Designing a minibinder for the UPF0102 protein GX755_04720

The target is GX755_04720, a UPF0102 protein from Bacillota, and the sequence used may be just one domain of it.

Target sequence: MKDKMKDKRKQTGQLGEEIALAYLLDQGYRLLTRNYQCSLGEVDLIVAKQDTLVFVEVRTRHGVRYGSPEESVSRTKRDRVRRVAQYYLKSYSNKDVPIRFDVVGIALGSQNEVVKLNHIQGAF

Starting binder, 68 residues: MLTKEERYRKELAGVRETVRALIGNPRLLEAYYNSLERRYPDPEARRILREIFDEAAAEFRAALRAAQ

Here is the predicted structure of the unmutated complex.
Amino acid sequence: MKDKMKDKRKQTGQLGEEIALAYLLDQGYRLLTRNYQCSLGEVDLIVAKQDTLVFVEVRTRHGVRYGSPEESVSRTKRDRVRRVAQYYLKSYSNKDVPIRFDVVGIALGSQNEVVKLNHIQGAF
Amino acid sequence: MLTKEERYRKELAGVRETVRALIGNPRLLEAYYNSLERRYPDPEARRILREIFDEAAAEFRAALRAAQ
């Protein structure tokens, strides 16, 4: 039971990340890194558009209505992602690059079809 | 020892689920396909990708006919 539920949530998260990436590419973003990890934490997607560097948290759930992405991302998580971004920037070629933190929320139906996609730019 | 085709089929095993999630959104489906082609330049991987997308499209068309 526990192992099957954990596997299902991992699969749902991976599906959501693929959908979010497809969406962002369609909107003109370029992918820089997926699943970036360092000792300070993790960021789902790092993308760029018009010289703005964007760190993206992807949130995926089954069902039609869940709270806004900003309300769901805790202060502790926001601070962690900001620290990861600073660490990423140490190796980035333009250290004065504008940065932004986005959330992409995806609602899936009972057959895993995309029902709703909400892209919140500057969510934190 | 796995053949090249067998390795790609294992590596691409999750693509079918994503295509099914996107089949009702042609613009996102095309963006997804293009992203996969950039990740997999090898013609063998691209052949397998086309097969997966074609099979999902056939499933969708069959489901539409059954609902009429």

The site lies along a target helix carrying the nonpolar Leu15, Ile19, Ala22 and Tyr23 and the acidic Glu18 and Asp26. Nearby are Arg34, on a strand, and a loop running from Gln111 to Val114. All structures and outcomes here are computer predictions, not laboratory measurements. Each candidate adds binder mutations to the working design, the best so far, and is compared with it.

Q: Binder Gly24 sits in a loop, with no lasting target contact. What does G24A do?

A: The modelled interaction is essentially unchanged. Alanine makes no contact either, and although binder Tyr32 loses its packing against target Glu18, the working design stays as it is.

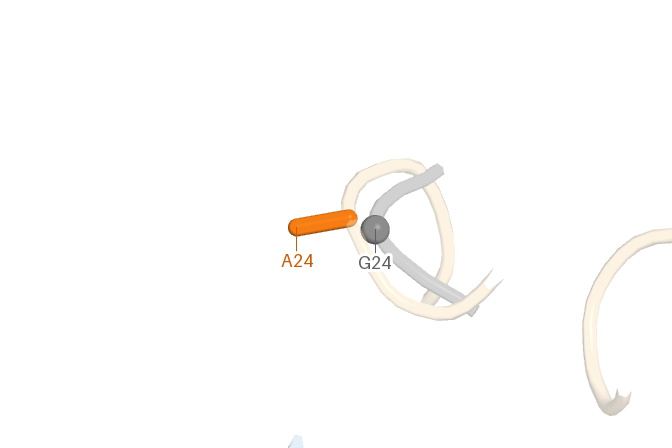
G24A, with no target residue near enough to draw; close-ups show old side chains in gray, new ones in orange and target residues in blue. Only one of the repeated predictions is pictured each time, with dashes for its possible hydrogen bonds; the description keeps to bonds found in a majority of the models.

Q: Ala21, in the binder's first helix, rests on target Leu15 and shares a backbone hydrogen bond with target Val114. Tyr32, in the second helix, can lean on target Glu18. What follows from A21L with Y32F?

A: The pair is computed to be strongly unfavorable, and no reliable binding arrangement emerges. Leucine may be too large where the backbones meet, though the lost tyrosine hydroxyl could also matter.

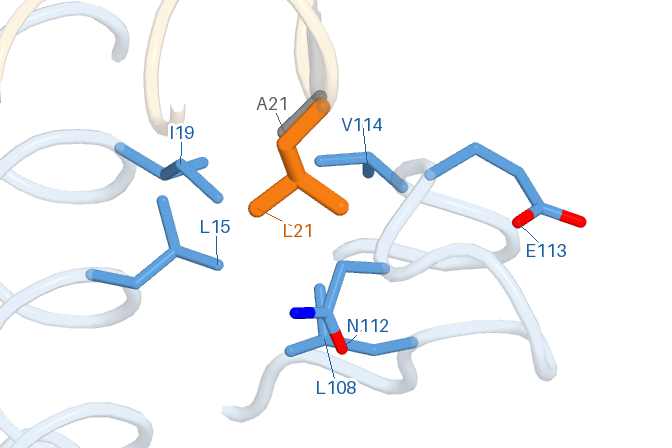
A21L beside target Leu15, Ile19 and Val114.

Q: Arg38, in the binder's second helix, grazes target Leu25. How does R38H fare?

A: It is computed to be neutral and is not kept. Histidine has no steady contact, suggesting that the arginine's light touch contributes little.

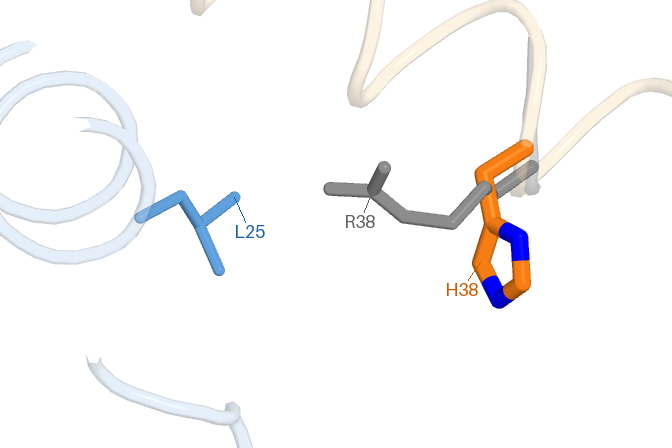
R38H beside target Leu25.

Q: Neither Leu36, in the binder's second helix, nor Arg50, in its third, steadily touches the target. What about L36K with R50K?

A: The modelled interaction gets stronger, and both mutations enter the working design. Lys36 forms a salt bridge with target Glu18, while Lys50 makes no contact. Pairing a positive charge with that acid is the likely explanation, although neither mutation is tested alone.

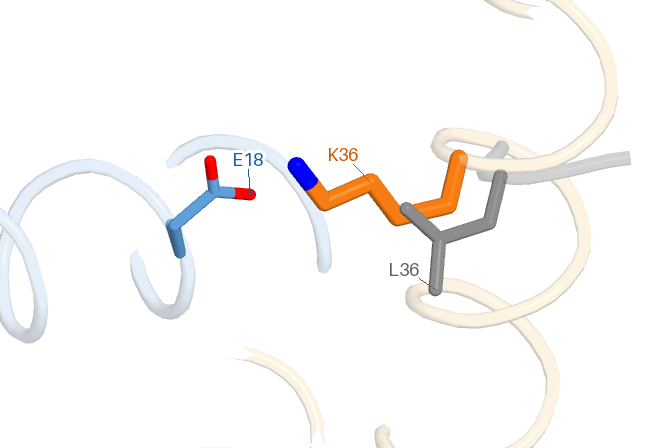
L36K beside target Glu18.

Q: Arg27, in the binder's second helix, lies against target Asp26 and forms a salt bridge with it. What does R27K do?

A: Predicted binding holds level, so arginine stays. Lysine still contacts Asp26 but makes no salt bridge, which suggests that this charge pair is dispensable.

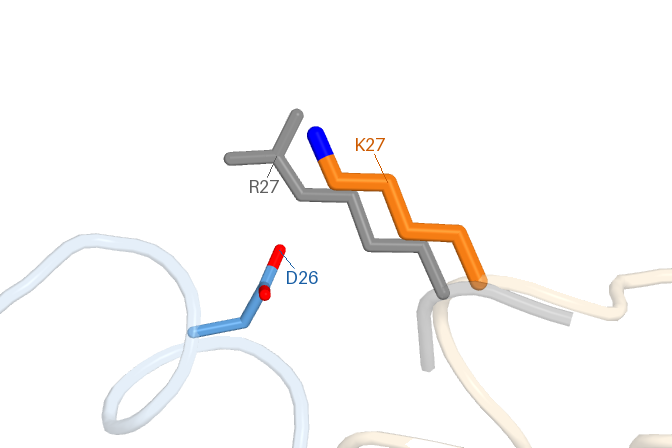
R27K beside target Asp26.

Q: Ala57, in the binder's third helix, has no regular target contact. What is the effect of A57V?

A: This mutation is computed to be favorable and is carried forward. Valine does not engage the target either, so the contacts leave the gain unexplained.

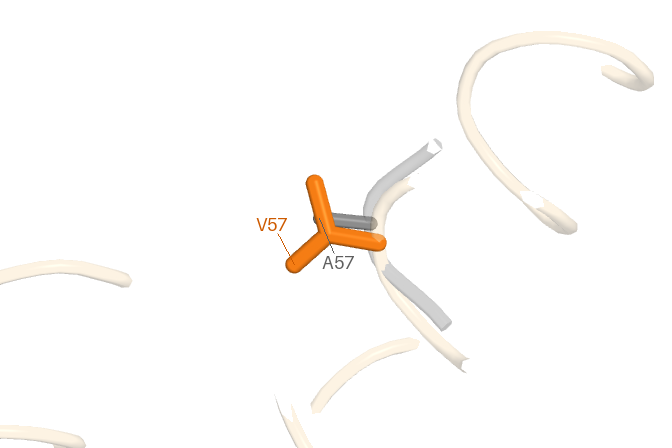
A57V, with no target residue near enough to draw.

Q: Binder Ala21 meets target Leu15 and the Val114 backbone, and binder Lys36 pairs with target Glu18. How do A21V and K36H fare together?

A: The modelled interaction gets much weaker. Val21 touches target Leu15 and Asn112 but loses the backbone hydrogen bond, perhaps because its branched side chain holds the loop away. His36 only brushes Glu18, without a salt bridge. Either loss could be responsible.

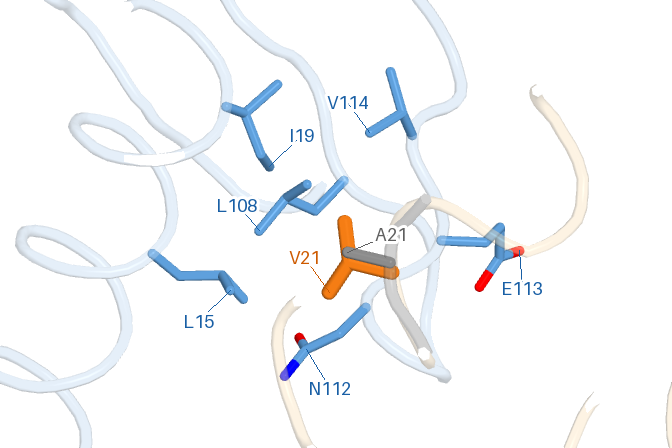
A21V beside target Leu15, Asn112 and Val114.

Q: Arg20, in the binder's first helix, skims target Gln111, while Leu28, in the second, nestles against target Tyr23 and Asp26. What comes of R20N with L28V?

A: This candidate is computed to be very unfavorable, with no dependable placement on the target. Valine may be too short to fill leucine's space, but the change at position 20 may share the blame.

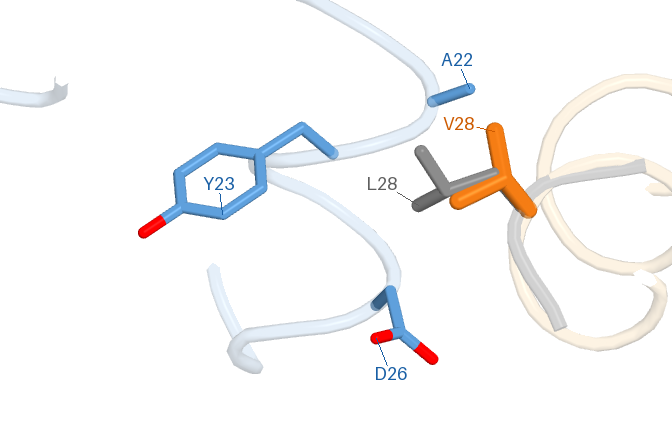
L28V beside target Ala22, Tyr23 and Asp26.

Q: Glu17, in the binder's first helix, touches target Leu15 and hydrogen-bonds to target Asn112. What does E17Y do?

A: The modelled interaction gets weaker, so the mutation is dropped. Tyrosine barely reaches Leu15 and loses the hydrogen bond. Its bulky ring apparently offers nothing to make up for those contacts.

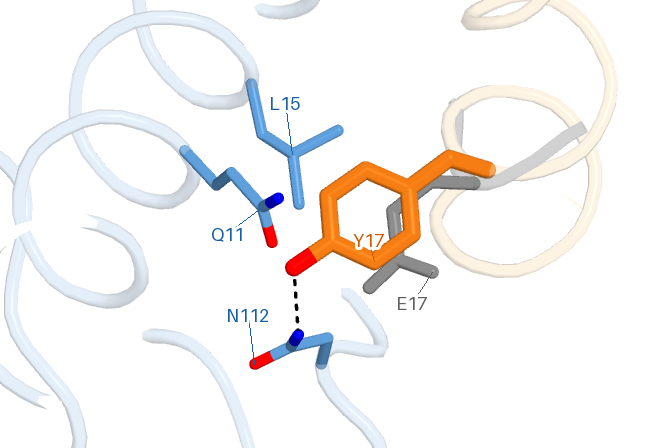
E17Y beside target Gln11, Leu15 and Asn112.

Q: Binder Ala21 contacts target Leu15 and Val114, and binder Leu28 contacts target Tyr23 and Asp26. What happens with A21R and L28R?

A: Predicted binding falls sharply, and the binder finds no convincing position. Both mutations put long, charged side chains against largely nonpolar surface, so either could disrupt the fit.

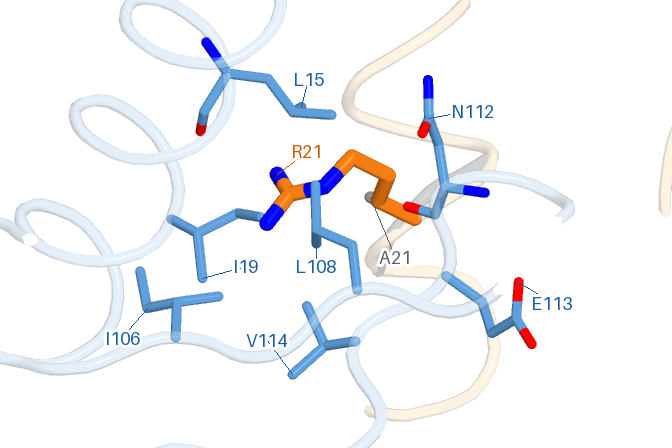
A21R beside target Leu15, Ile19 and Val114.

Q: Thr3, in a loop at the binder's start, makes no steady contact, whereas binder Ala21 adjoins target Leu15 and Val114. What about T3S with A21R?

A: The combination is computed to be highly unfavorable and yields no trustworthy complex. T3S is a mild change outside the interface, making Arg21 the likelier cause, though it is not isolated.

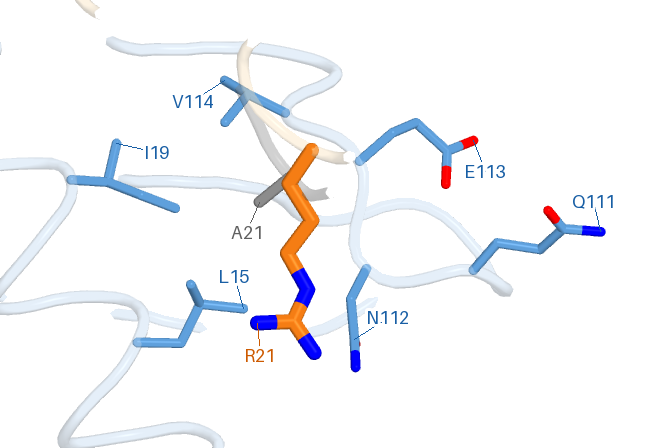
A21R with target Leu15, Ile19 and Gln111 through Val114.

Q: Leu22, in the binder's first helix, sits against target Ile19. Ser35, in the second, lightly touches target Leu21 and Leu25. How does L22W with S35Y fare?

A: The modelled interaction gets far weaker, leaving the binder's placement uncertain. One or both of the large aromatic rings may crowd the target helix.

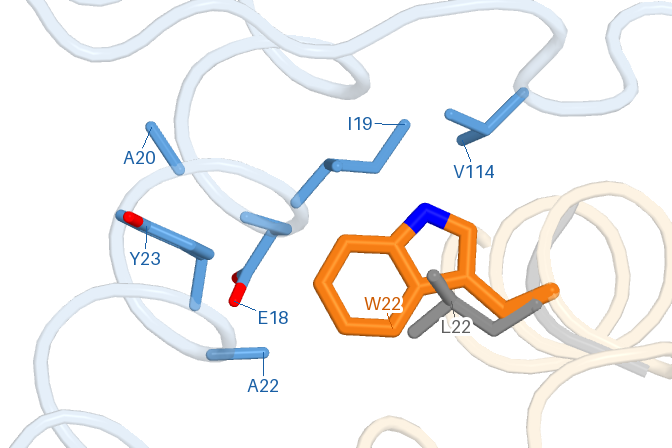
L22W beside target Ile19, Ala22 and Tyr23.

Q: Binder Arg20 grazes target Gln111, and its neighbor Ala21 meets target Leu15 and Val114. What follows from R20T with A21M?

A: These mutations are computed to be strongly unfavorable, and no credible arrangement appears. Even flexible methionine may be too big for position 21, although losing Arg20 could contribute.

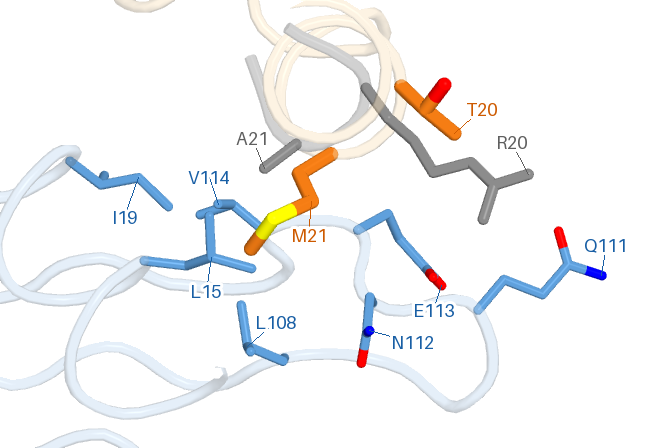
A21M and R20T beside target Leu15, Gln111 and Val114.

Q: Thr18, in the binder's first helix, rests on target Leu15, and Ala31, in the second, rests on target Ala22. What do T18I and A31L do?

A: Together they make the modelled interaction much weaker. Ile18 touches target Leu15 and Glu18, and Leu31 contacts Asp26 instead of Ala22. Meanwhile, binder Glu17 and Ala21 lose their packing on Leu15, suggesting that added bulk shifts the binder out of a close fit.

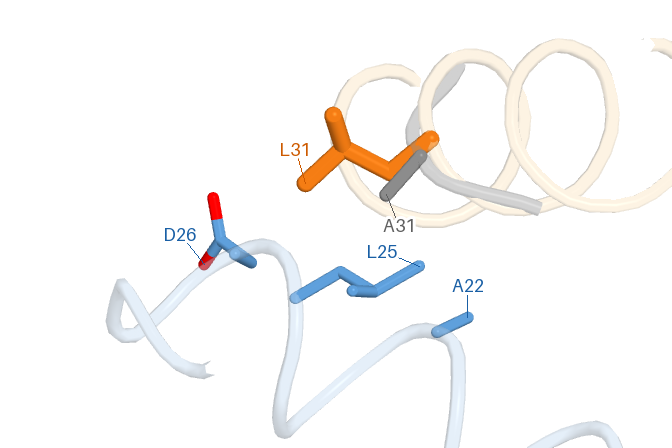
A31L beside target Ala22, Leu25 and Asp26.

Q: Binder Glu17 touches target Leu15 and hydrogen-bonds to Asn112, while Asn25, in the loop after the first helix, has no steady contact. What about E17D with N25H?

A: The pair is computed to be favorable and joins the working design. Asp17 only skims Leu15 and gives up the hydrogen bond, but His25 lies against target Val114 and hydrogen-bonds to its backbone. Binder Arg20 also gains a hydrogen bond to the Gln111 backbone, and Leu28 reaches target Ala22. These gains plausibly outweigh the losses at position 17, though the two mutations cannot be credited separately.

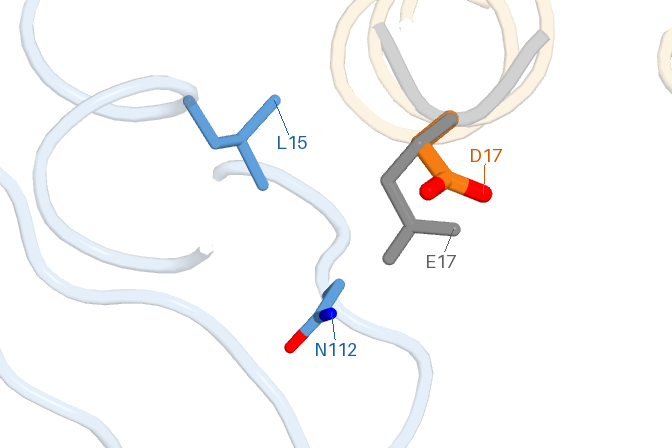
E17D beside target Leu15 and Asn112.

Q: Binder Arg27 forms a salt bridge with target Asp26, and binder Arg38 brushes target Leu25. How does R27E with R38K fare?

A: The modelled interaction hardly changes, and neither mutation is kept. Glu27 only just touches Asp26, and Lys38 has no stable contact. Tolerance of a reversed charge again suggests that this salt bridge matters little.

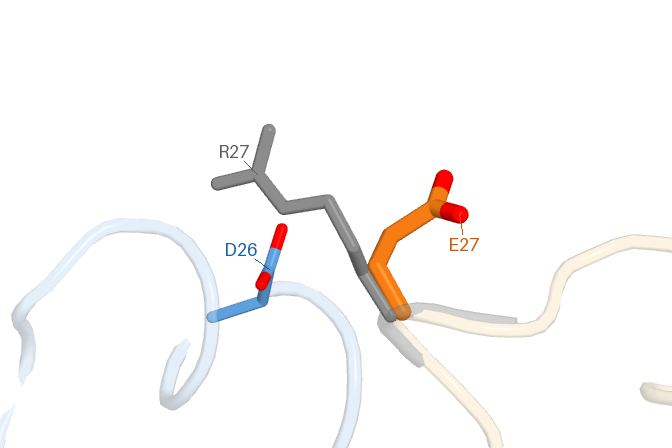
R27E beside target Asp26.

Q: Binder Tyr32 leans on target Glu18. Arg39, in the same helix, forms a salt bridge with Glu18 but also lies against the like-charged target Arg34. What comes of Y32L with R39M?

A: The result is computed to be about neutral, so the working design stands. Leu32 grazes Glu18 and Ala22, and Met39 makes no steady contact. Binder Thr18 and Leu28 lose their packing on target Leu15 and Ala22, respectively. Relief of repulsion from Arg34 may offset these losses.

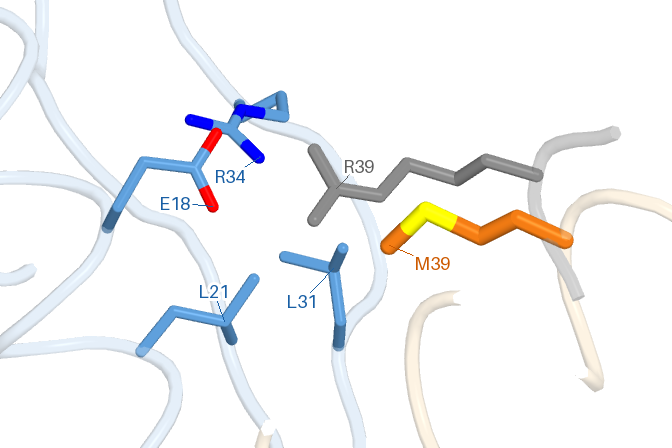
R39M beside target Glu18, Leu21, Leu31 and Arg34.

Q: Binder Ala21 now touches target Ile19 as well as Leu15 and Val114, and binder Arg27 pairs with target Asp26. What does A21L with R27L do?

A: The modelled interaction gets drastically weaker, with no well-defined complex. Because position 27 tolerates lysine and glutamate, crowding by Leu21 is the more likely cause.

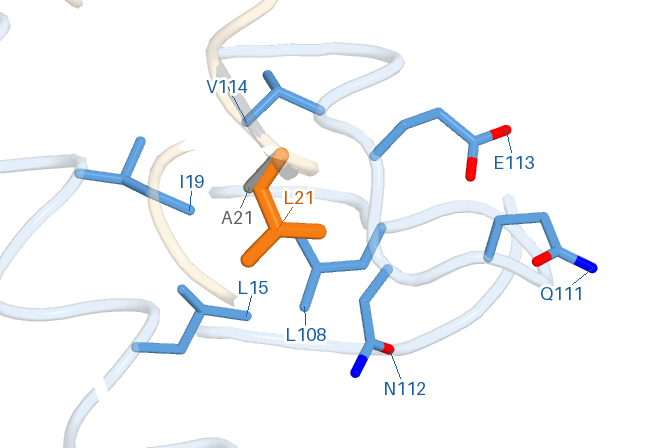
A21L beside target Leu15, Ile19 and Val114.

Q: Tyr40, in the loop after the binder's second helix, has no lasting target contact. What is the effect of Y40F?

A: Predicted binding stays much the same, and tyrosine is retained. Phenylalanine makes no contact either, so the hydroxyl appears unimportant to the interface.

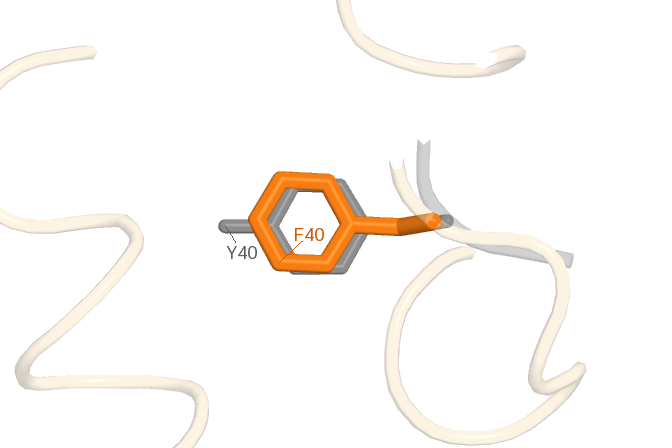
Y40F, with no target residue near enough to draw.

The best design overall carries E17D, N25H, L36K, R50K and A57V. It is computed to be far more favorable than the start, with a confidently predicted interface.

Final sequence: MLTKEERYRKELAGVRDTVRALIGHPRLLEAYYNSKERRYPDPEARRILKEIFDEAVAEFRAALRAAQ

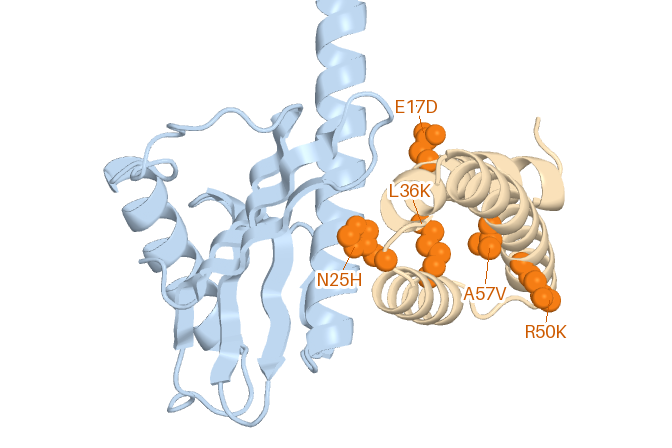
The whole final complex, with the target pale blue, the binder pale orange and side chains that differ from the start as orange spheres.

For this target, the predictions favor a close fit against the nonpolar face of its helix. Binder Ala21 sits on target Leu15 and Ile19 while hydrogen-bonding to the Val114 backbone, and every candidate enlarging it fares far worse, albeit always alongside another mutation. Around it, the predictions favor keeping compact Thr18 on Leu15, small Ala31 on Ala22, and leucines at positions 22 and 28 against Ile19 and Tyr23, respectively.

At the edges, they favor hydrogen-bonding side chains, His25 and Arg20, facing the backbone of the target loop, and a positive Lys36 facing target Glu18. Binder positions 27, 32, 38, 39 and 40 appear more forgiving, and Val57 helps for reasons the contacts do not reveal. The changes to avoid are tyrosine at position 17, added bulk or charge in the closely packed center and, above all, anything larger than alanine at position 21.